Student: Which surface of the target does this nanobody cover?

Tutor: The target is an alpha/beta fold hydrolase from Bacillaceae. The binder covers an acidic helix face and the neighboring loops and strands. All structures and binding effects here are computed, not measured.

Student: The target sequence is MIEKGKYADVQGIQTHYHEEGKGEPLLLIHGSGPGVSAWANWRLVFPILSRHYHLYAPDVVGFGYTERPENIQYSVDLWVEHMIAFIETMNLRNVSIIGNSMGGALALHVANRRPDLVKKSF

The starting nanobody is QVQLQESGGGLVQAGGSLRLSCAASGGDVEFLNMAWFRQAPGKAREFAAGILGLSGKTDYEDSVKGRFTISRDNAKNTMYLQMNSLKPEDTAVYYCAAVVYSRSRNIWREGNLDYWGKGTQVTVSS

In silico complex, binder last:
């Protein structure tokens, strides 16, 4: 069963995300592919990691249950900016980031573009 | 840093049209959250229209809805305000403003916008 997440308005994009745990913030960025979502990627590790971190696992725009605005032009830059805007909207500081496949590339781009927000990326 | 420069202001008769331009540098209009504010003589500066960078969604102050259209051209790195059916009450200095990221509050509050142009005068005569 897919666990229901929460929604946040990320600069006009209604963004679906999973949140659990306490402690230092850890952002989980899912990979790409048909039907991919944050829950699809992270569901098996979520109960483990949430024991040690405050987890955030958003659906990147264009994926999962996150809104797909009309006339949006999807690109790596858009996805990176969506993740940075999510970090800002959730008021996260010194966040560590783990990415899966495409999500790993996004994590590196986020860390490079905004090192002031990122503690570590994996 | 983001720099903003307005142009296109001037004198126009009531019922006429003007298009304002806001050229940006140091940031991409595609991802900037950008707005037009206006300040009528003797009044506070107020929000008129805005466009969110990520989504492209637009917002309008009630008094300009249906008459003003905000848009952008990413290739020219420029935001526009098309003003139609102009009224003498639209007479004001129009400012372009921007912020890169919102922290979750009303993004179109004057205090939440970090970058401002010098303004361009629009005068609508009867």
């Amino acid at each position: 069963m897919i666990e229901k997440g929460k929604y946040a308005d990320v600069q006009g994009i209604q963004t679906h995300y999973h949140e659990e745990g306490k402690g230092e913030p850890l952002l989980l960025i899912h990979g790409s592919g048909p039907g991919v979502s944050a829950w699809a990627n992270w569901r098996l590790v979520f109960p483990i990691l949430s024991r040690h971190y405050h987890l955030y696992a958003p659906d990147v725009v264009g994926f999962g249950y996150t809104e797909r605005p009309e006339n949006i032009q999807y690109s790596v830059d858009l996805w990176v900016e969506h993740m940075i805007a999510f970090i800002e909207t959730m008021n996260l500081r010194n966040v560590s980031i783990i990415g899966n496949s495409m999500g790993g590339a996004l994590a590196l781009h986020v860390a490079n573009r905004r090192p002031d927000l990122v503690k570590k990326s994996f | 840093q983001v720099q903003l420069q307005e142009s296109g202001g001037g004198l126009v008769q009531a019922g006429g049209s003007l298009r304002l331009s806001c050229a940006a540098s140091g940031g991409d209009v595609e991802f900037l959250n950008m707005a037009w504010f206006r300040q009528a003589p003797g009044k506070a500066r107020e929000f008129a229209a805005g466009i969110l960078g990520l989504s492209g969604k637009t917002d309008y102050e009630d008094s300009v809805k249906g008459r003003f259209t905000i848009s952008r051209d990413n290739a020219k790195n420029t935001m526009y305000l098309q003003m139609n059916s102009l009224k003498p009450e639209d007479t004001a200095v129009y400012y372009c403003a921007a912020v890169v990221y919102s922290r979750s509050r009303n993004i179109w509050r004057e205090g939440n916008l970090d970058y401002w142009g010098k303004g361009t005068q629009v005068t609508v005569s009867s």

I number each chain sequentially, without an antibody scheme. The first step is Leu52→Tyr/Ile107→Val. In the binder, CDR2's Leu52 grazes target Gln11 and Gly12, while CDR3's Ile107 has no lasting contact. What happens?

Tutor: There is a large predicted gain, and this becomes the baseline. Tyr52 rests against Gln11 and Gly12, and Val107 meets Gln11. The larger aromatic side chain probably covers this target loop better, though this step alone cannot separate the replacements.

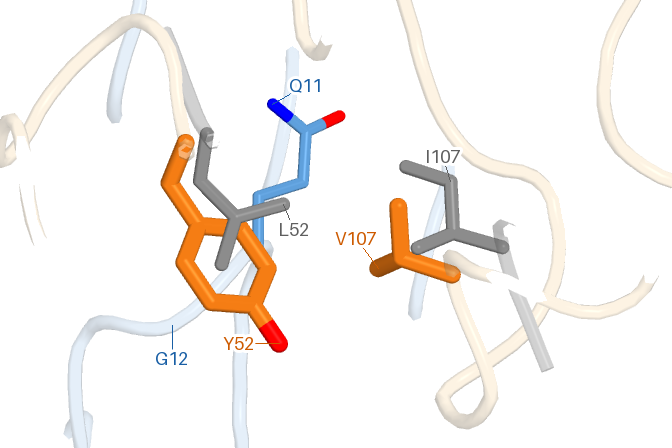
Leu52→Tyr/Ile107→Val beside Gln11 and Gly12, with old side chains gray, new ones orange and target residues blue. Dashes in these pictures mark polar contacts in a single prediction; the description keeps to bonds found in a majority of the models.

Student: What about Ser102→Thr in CDR3? The serine lies against target Gln11 and hydrogen-bonds to it through its own backbone.

Tutor: Computed binding goes down, so serine stays. Thr102 only brushes target Gln11 and Glu88, and the backbone bond disappears. The extra methyl may keep the loop from settling closely.

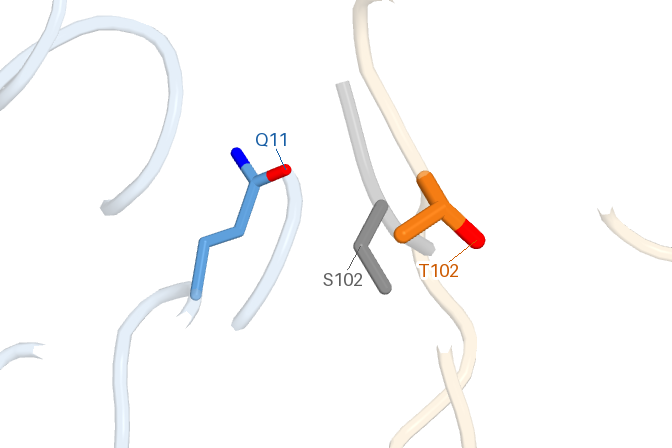
Ser102→Thr beside target Gln11.

Student: Next is Val100→Arg/Arg105→Ala/Asp114→Glu, all in CDR3. Val100 skims target Gln11, Arg105 lightly touches the target around Tyr7 and Thr89, and binder Asp114 has no regular partner.

Tutor: Predicted affinity increases, and all three carry forward. Arg100 forms a salt bridge with target Glu81 and a backbone hydrogen bond to Gln11, despite nearing the target's positive Arg113. Ala105 and Glu114 make no persistent contact. Pairing with the acidic helix is the likeliest explanation, but no variant isolates it.

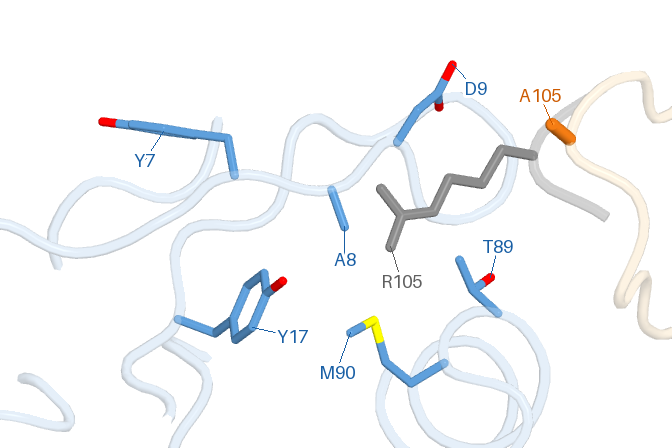
Arg105→Ala with target Tyr7, Ala8, Asp9, Tyr17, Thr89 and Met90.

Student: How does Leu54→Lys fare? This CDR2 leucine sits against target Ile13, Leu78 and Glu81.

Tutor: It is predicted to be strongly deleterious, and the binder can no longer be placed reliably. Although Glu81 is close, Ile13 and Leu78 form a nonpolar patch, where burying a charge is probably costly. Leucine stays.

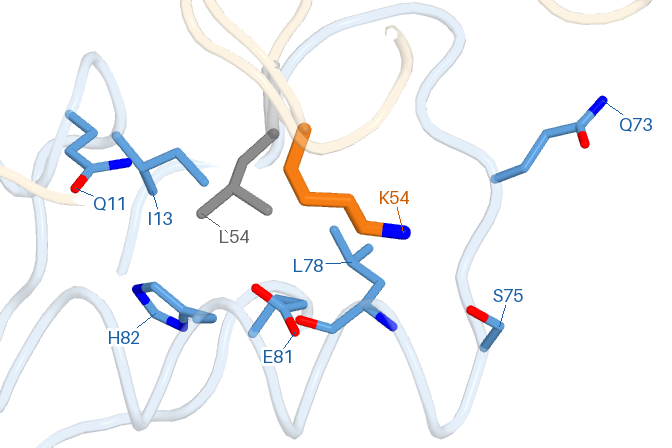
Leu54→Lys overlaid on the baseline pose, near target Ile13, Leu78, Glu81 and His82.

Student: And Arg103→Leu in CDR3? The arginine lies along target Glu88, Asn91 and the like-charged Arg93. It forms a salt bridge with Glu88 and hydrogen bonds to Asn91 and the Leu92 backbone.

Tutor: The predicted loss is large, so the baseline stands. Leu103 still touches Glu88 but cannot make those polar bonds, and binder Ser102 loses its bond to Gln11. The end of this helix seems to need a long, positive hydrogen-bond donor.

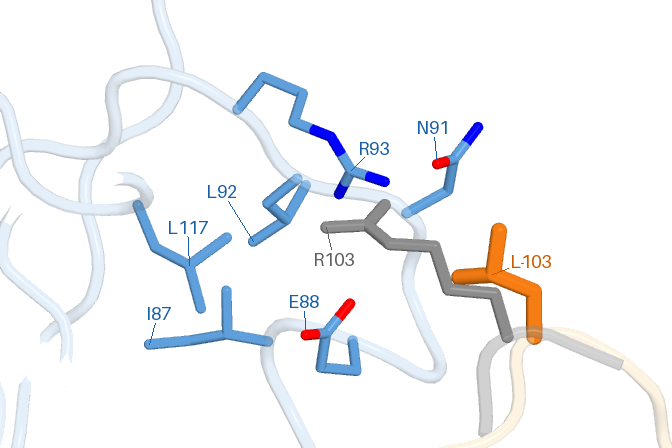
Arg103→Leu among target Glu88, Asn91, Leu92 and Arg93.

Student: Consider Phe31→Leu/Asn33→Gly/Ser55→Arg. In CDR1, Phe31 leans on target Asp77 and Glu81, and Asn33 grazes Gln11. In CDR2, Ser55 meets target Pro69.

Tutor: Computed binding goes down sharply, with no dependable binding arrangement, and none is kept. Losing the aromatic ring, loosening CDR1 or crowding Pro69 could each contribute.

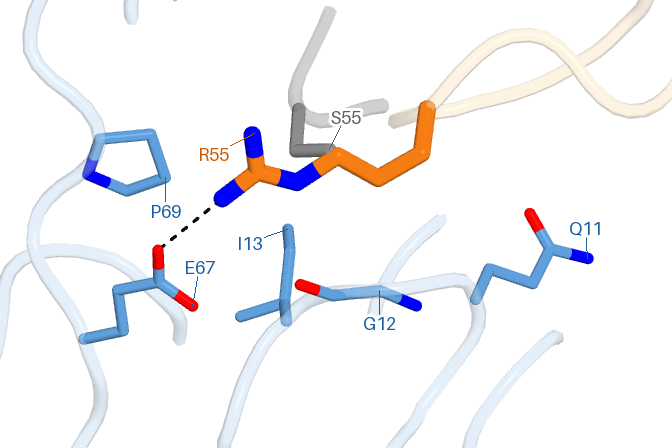
Ser55→Arg near target Gly12, Ile13, Glu67 and Pro69.

Student: What of Leu54→Val/Arg100→Lys? Leu54 touches target Ile13, Leu78 and Glu81, while Arg100 bonds to Glu81 and Gln11.

Tutor: Predicted affinity decreases, and the baseline holds. Val54 keeps Ile13 and Leu78 but no longer reaches Glu81. Lys100 keeps the salt bridge but drops the backbone bond to Gln11. Preserving nonpolar character and charge apparently isn't enough, though either replacement could be responsible.

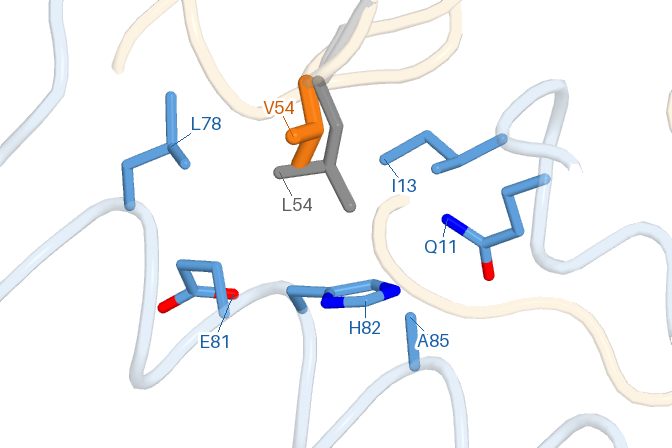
Leu54→Val near target Ile13, Leu78 and Glu81.

Student: Then comes Val29→Ile, at a CDR1 position with no sustained target contact.

Tutor: This is predicted to be beneficial and joins the baseline. Ile29 also stays off the target. Elsewhere, binder Ser55 gains contact with target Ile13, and binder Arg100 is no longer close to target Arg113. A subtle loop adjustment is possible, but direct contacts don't explain the gain.

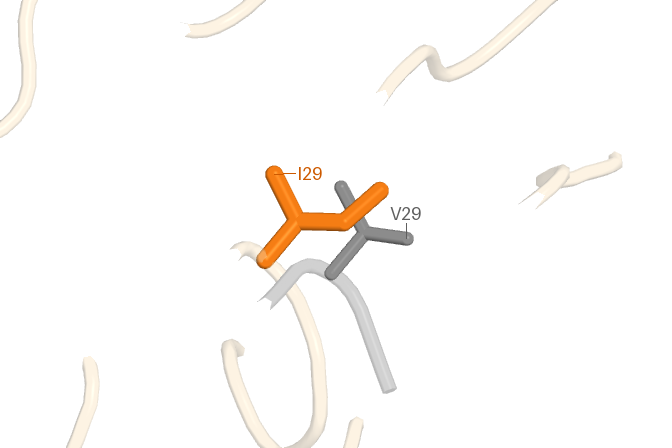
Val29→Ile, with no target residue close enough to be drawn.

Student: What does Val107→Ile do? It restores the starting residue where valine touches target Gln11.

Tutor: It is predicted to be neutral, so valine remains. Isoleucine touches Gln11 too. Since either serves here, Tyr52 probably supplied most of the first step's gain.

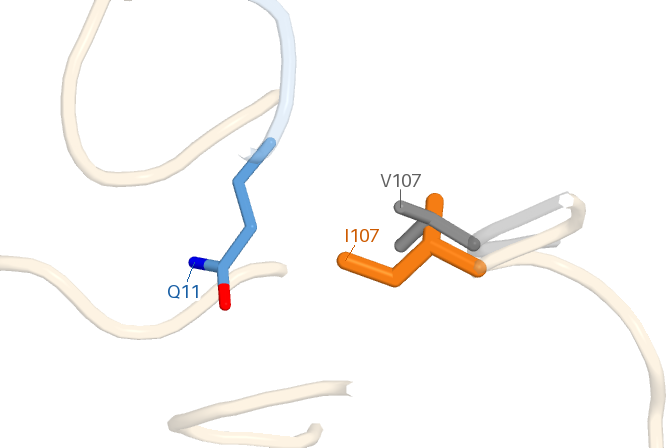
Val107→Ile beside target Gln11.

Student: Now take Phe31→Tyr/Leu54→Gln/Arg103→Glu. Phe31 covers target Asp77, Leu78 and Glu81; Leu54 contacts Ile13, Leu78, Glu81 and His82; Arg103 bonds around Glu88.

Tutor: A large predicted loss follows, leaving the binder's position uncertain and the baseline unchanged. Glu103 would face a like charge at Glu88, and Gln54 would put a polar group on the nonpolar patch. With those alongside it, Tyr31 cannot be judged.

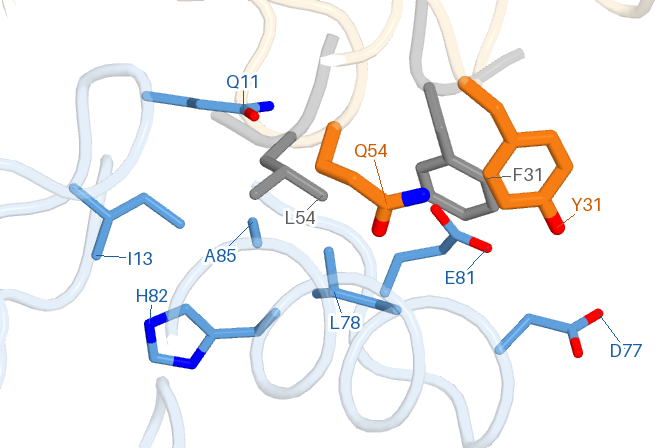
Leu54→Gln/Phe31→Tyr overlaid on the baseline pose, near target Ile13, Asp77, Leu78 and Glu81.

Student: How about Ser102→Gly/Arg103→Gln? Ser102 has its backbone bond to target Gln11, and Arg103 engages Glu88, Asn91 and Leu92.

Tutor: Predicted affinity decreases greatly, so both are discarded. The binder shifts, and although Gly102 keeps the backbone bond, Gln103 merely skims target Glu88 and Arg114. Glutamine is shorter and uncharged, which likely matters, though glycine's flexibility may add to the loss.

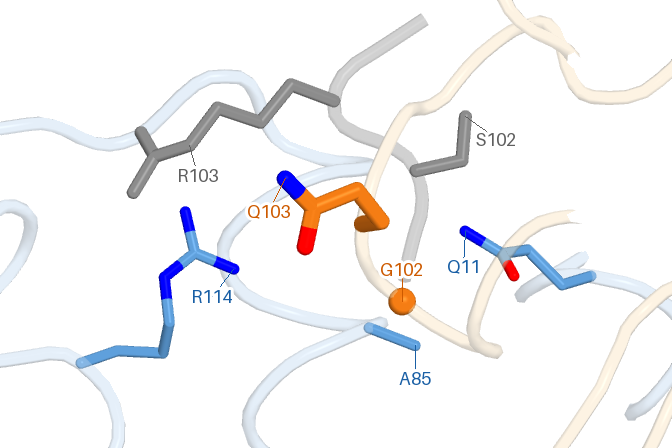
Arg103→Gln/Ser102→Gly, with the old binder overlaid on the new pose, near target Gln11, Ala85 and Arg114.

Student: Another step is Leu54→Pro/Tyr101→Lys. Leu54 occupies the target's Ile13 and Leu78 patch. CDR3's Tyr101 hydrogen-bonds to target Glu81 and lies across Ile84, Glu88 and Arg114.

Tutor: Computed binding goes far down, and no trustworthy complex emerges. Proline may distort CDR2, while lysine lacks the flat ring that covers the helix. Their effects are inseparable, and neither is retained.

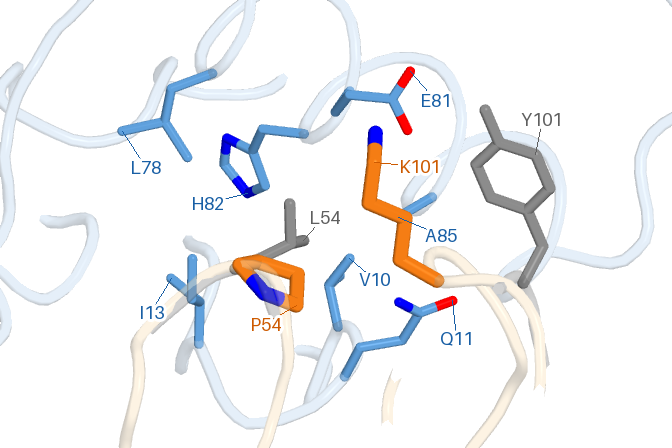
Tyr101→Lys/Leu54→Pro overlaid on the baseline pose, near target Ile13, Leu78, Glu81 and Ala85.

Student: What happens with Asn33→Asp, where the asparagine just brushes target Gln11?

Tutor: It is predicted to be highly deleterious, so asparagine stays. Asp33 sits more firmly against Gln11, but binder Ser102 loses its bond there, and binder Tyr101 no longer lies against Glu81. A negative charge near this acidic surface may unsettle the neighboring CDR3.

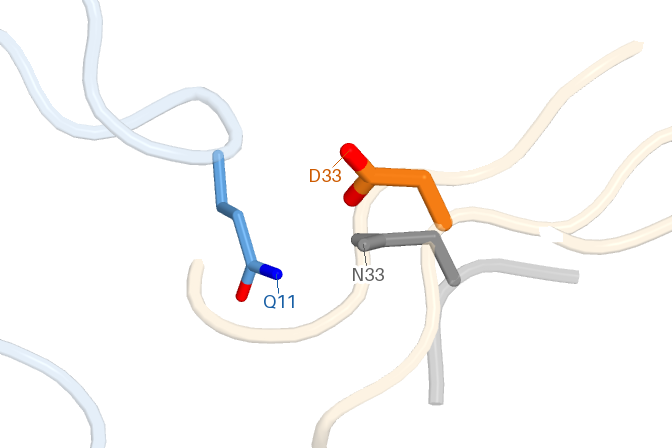
Asn33→Asp beside target Gln11.

Student: And Tyr101→Phe? That removes the hydroxyl from the ring that contacts target Glu81, Ile84, Glu88 and Arg114.

Tutor: The result is a large predicted loss, and tyrosine is retained. Phe101 lacks the Glu81 hydrogen bond and lies against target Gln11, Glu88 and Thr89 instead. Binder Arg100 also loses its salt bridge and backbone bond. The hydroxyl appears to position the ring and, through it, the surrounding loop.

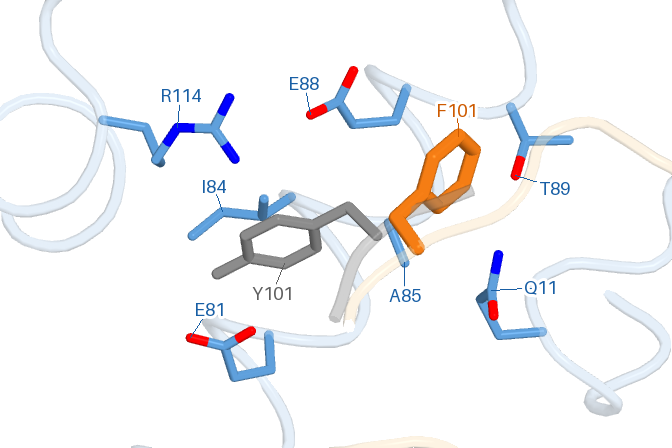
Tyr101→Phe among target Gln11, Glu81, Ile84, Glu88, Thr89 and Arg114.

Student: What about Lys57→Gln/Arg103→Ile? CDR2's Lys57 forms a salt bridge with target Glu67 and bonds to the Gly12 backbone, while Arg103 pairs with Glu88.

Tutor: Predicted affinity decreases steeply, without a convincing placement, so the baseline stays. Both replacements remove a positive partner for a target glutamate. The earlier loss with Leu103 suggests Ile103 could suffice, leaving the cost of Gln57 unknown.

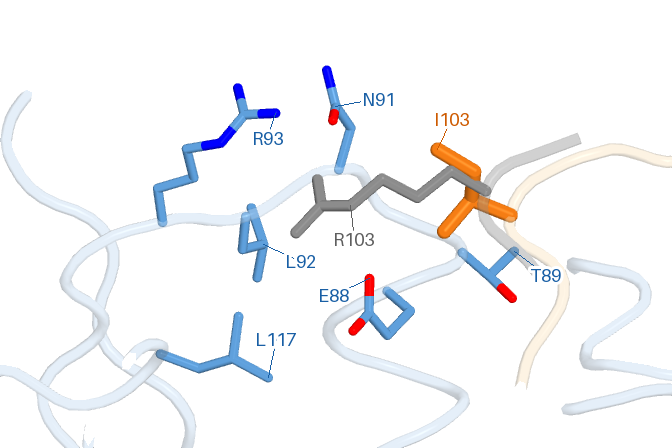
Arg103→Ile overlaid on the baseline pose, near target Glu88, Asn91, Leu92 and Arg93.

Student: Take Ser55→Ile/Lys57→Gly/Arg103→Phe. Ser55 touches target Ile13 and Pro69, Lys57 bonds to Gly12 and Glu67, and Arg103 holds Glu88, Asn91 and Leu92.

Tutor: Again the predicted loss is large and the binding geometry unresolved, so nothing carries forward. Neither glycine nor phenylalanine can form a salt bridge, which plausibly explains it. Ile55 might be tolerable on its own.

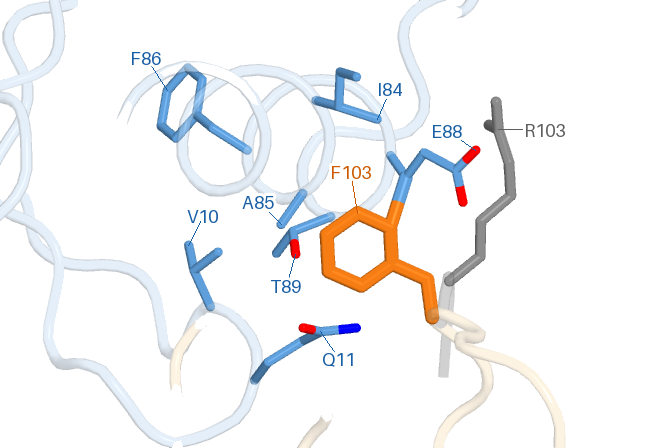
Arg103→Phe near target Gln11, Ile84, Ala85, Glu88 and Thr89.

Student: How does Tyr52→Leu/Arg100→Pro fare? Tyr52 covers target Gln11 and Gly12, and Arg100 bonds to Gln11 and Glu81.

Tutor: Computed binding goes down markedly, and both are dropped. The binder shifts, Leu52 only grazes the target loop, and Pro100 has no stable contact. Binder Tyr101 also loses its Glu81 hydrogen bond. This fits the proposed roles of Tyr52 and Arg100 without separating them.

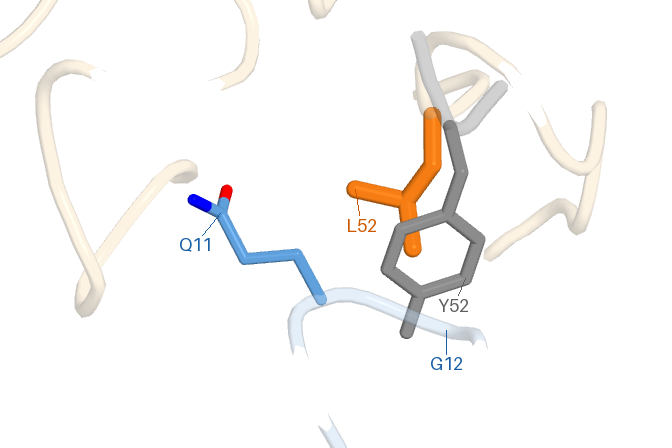
Tyr52→Leu beside target Gln11 and Gly12.

Student: Which design comes out best overall?

Tutor: The baseline from the eighth step, carrying Val29→Ile/Leu52→Tyr/Val100→Arg/Arg105→Ala/Ile107→Val/Asp114→Glu. It shows a large predicted gain over the start, and its interface is modelled with confidence.

Its sequence is QVQLQESGGGLVQAGGSLRLSCAASGGDIEFLNMAWFRQAPGKAREFAAGIYGLSGKTDYEDSVKGRFTISRDNAKNTMYLQMNSLKPEDTAVYYCAAVRYSRSANVWREGNLEYWGKGTQVTVSS

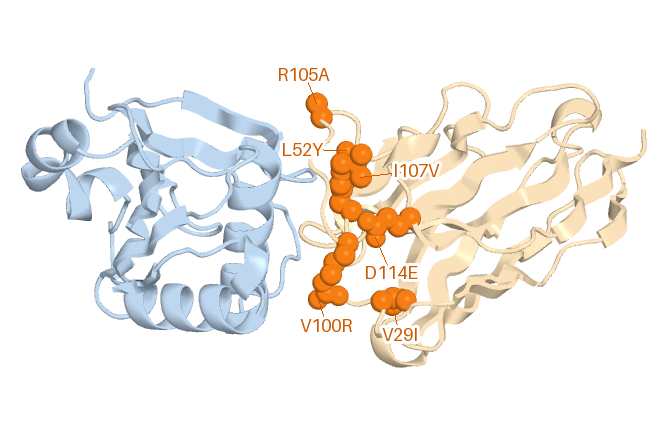
The final complex, with the target pale blue, the binder pale orange and side chains that differ from the start as orange spheres.

Student: So what does this target want from a binder?

Tutor: Along the acidic helix, the predictions favor the binder's Arg100 and the Tyr101 hydroxyl at target Glu81, and Arg103 reaching Glu88, Asn91 and Leu92. They favor nonpolar Leu54 on target Ile13 and Leu78, aromatic Tyr52 over Gln11 and Gly12, and small Ser102 bonding through its backbone to Gln11.

Binder Phe31 on the helix and Lys57 at target Glu67 also belong to the interface, though neither is replaced alone. Ile29 seems to help indirectly, and binder position 107 accepts valine or isoleucine.

On the binder, the predictions argue against a negative charge at 33, a positive charge at 54, threonine at 102, and losing either the hydroxyl at 101 or the arginine at 103.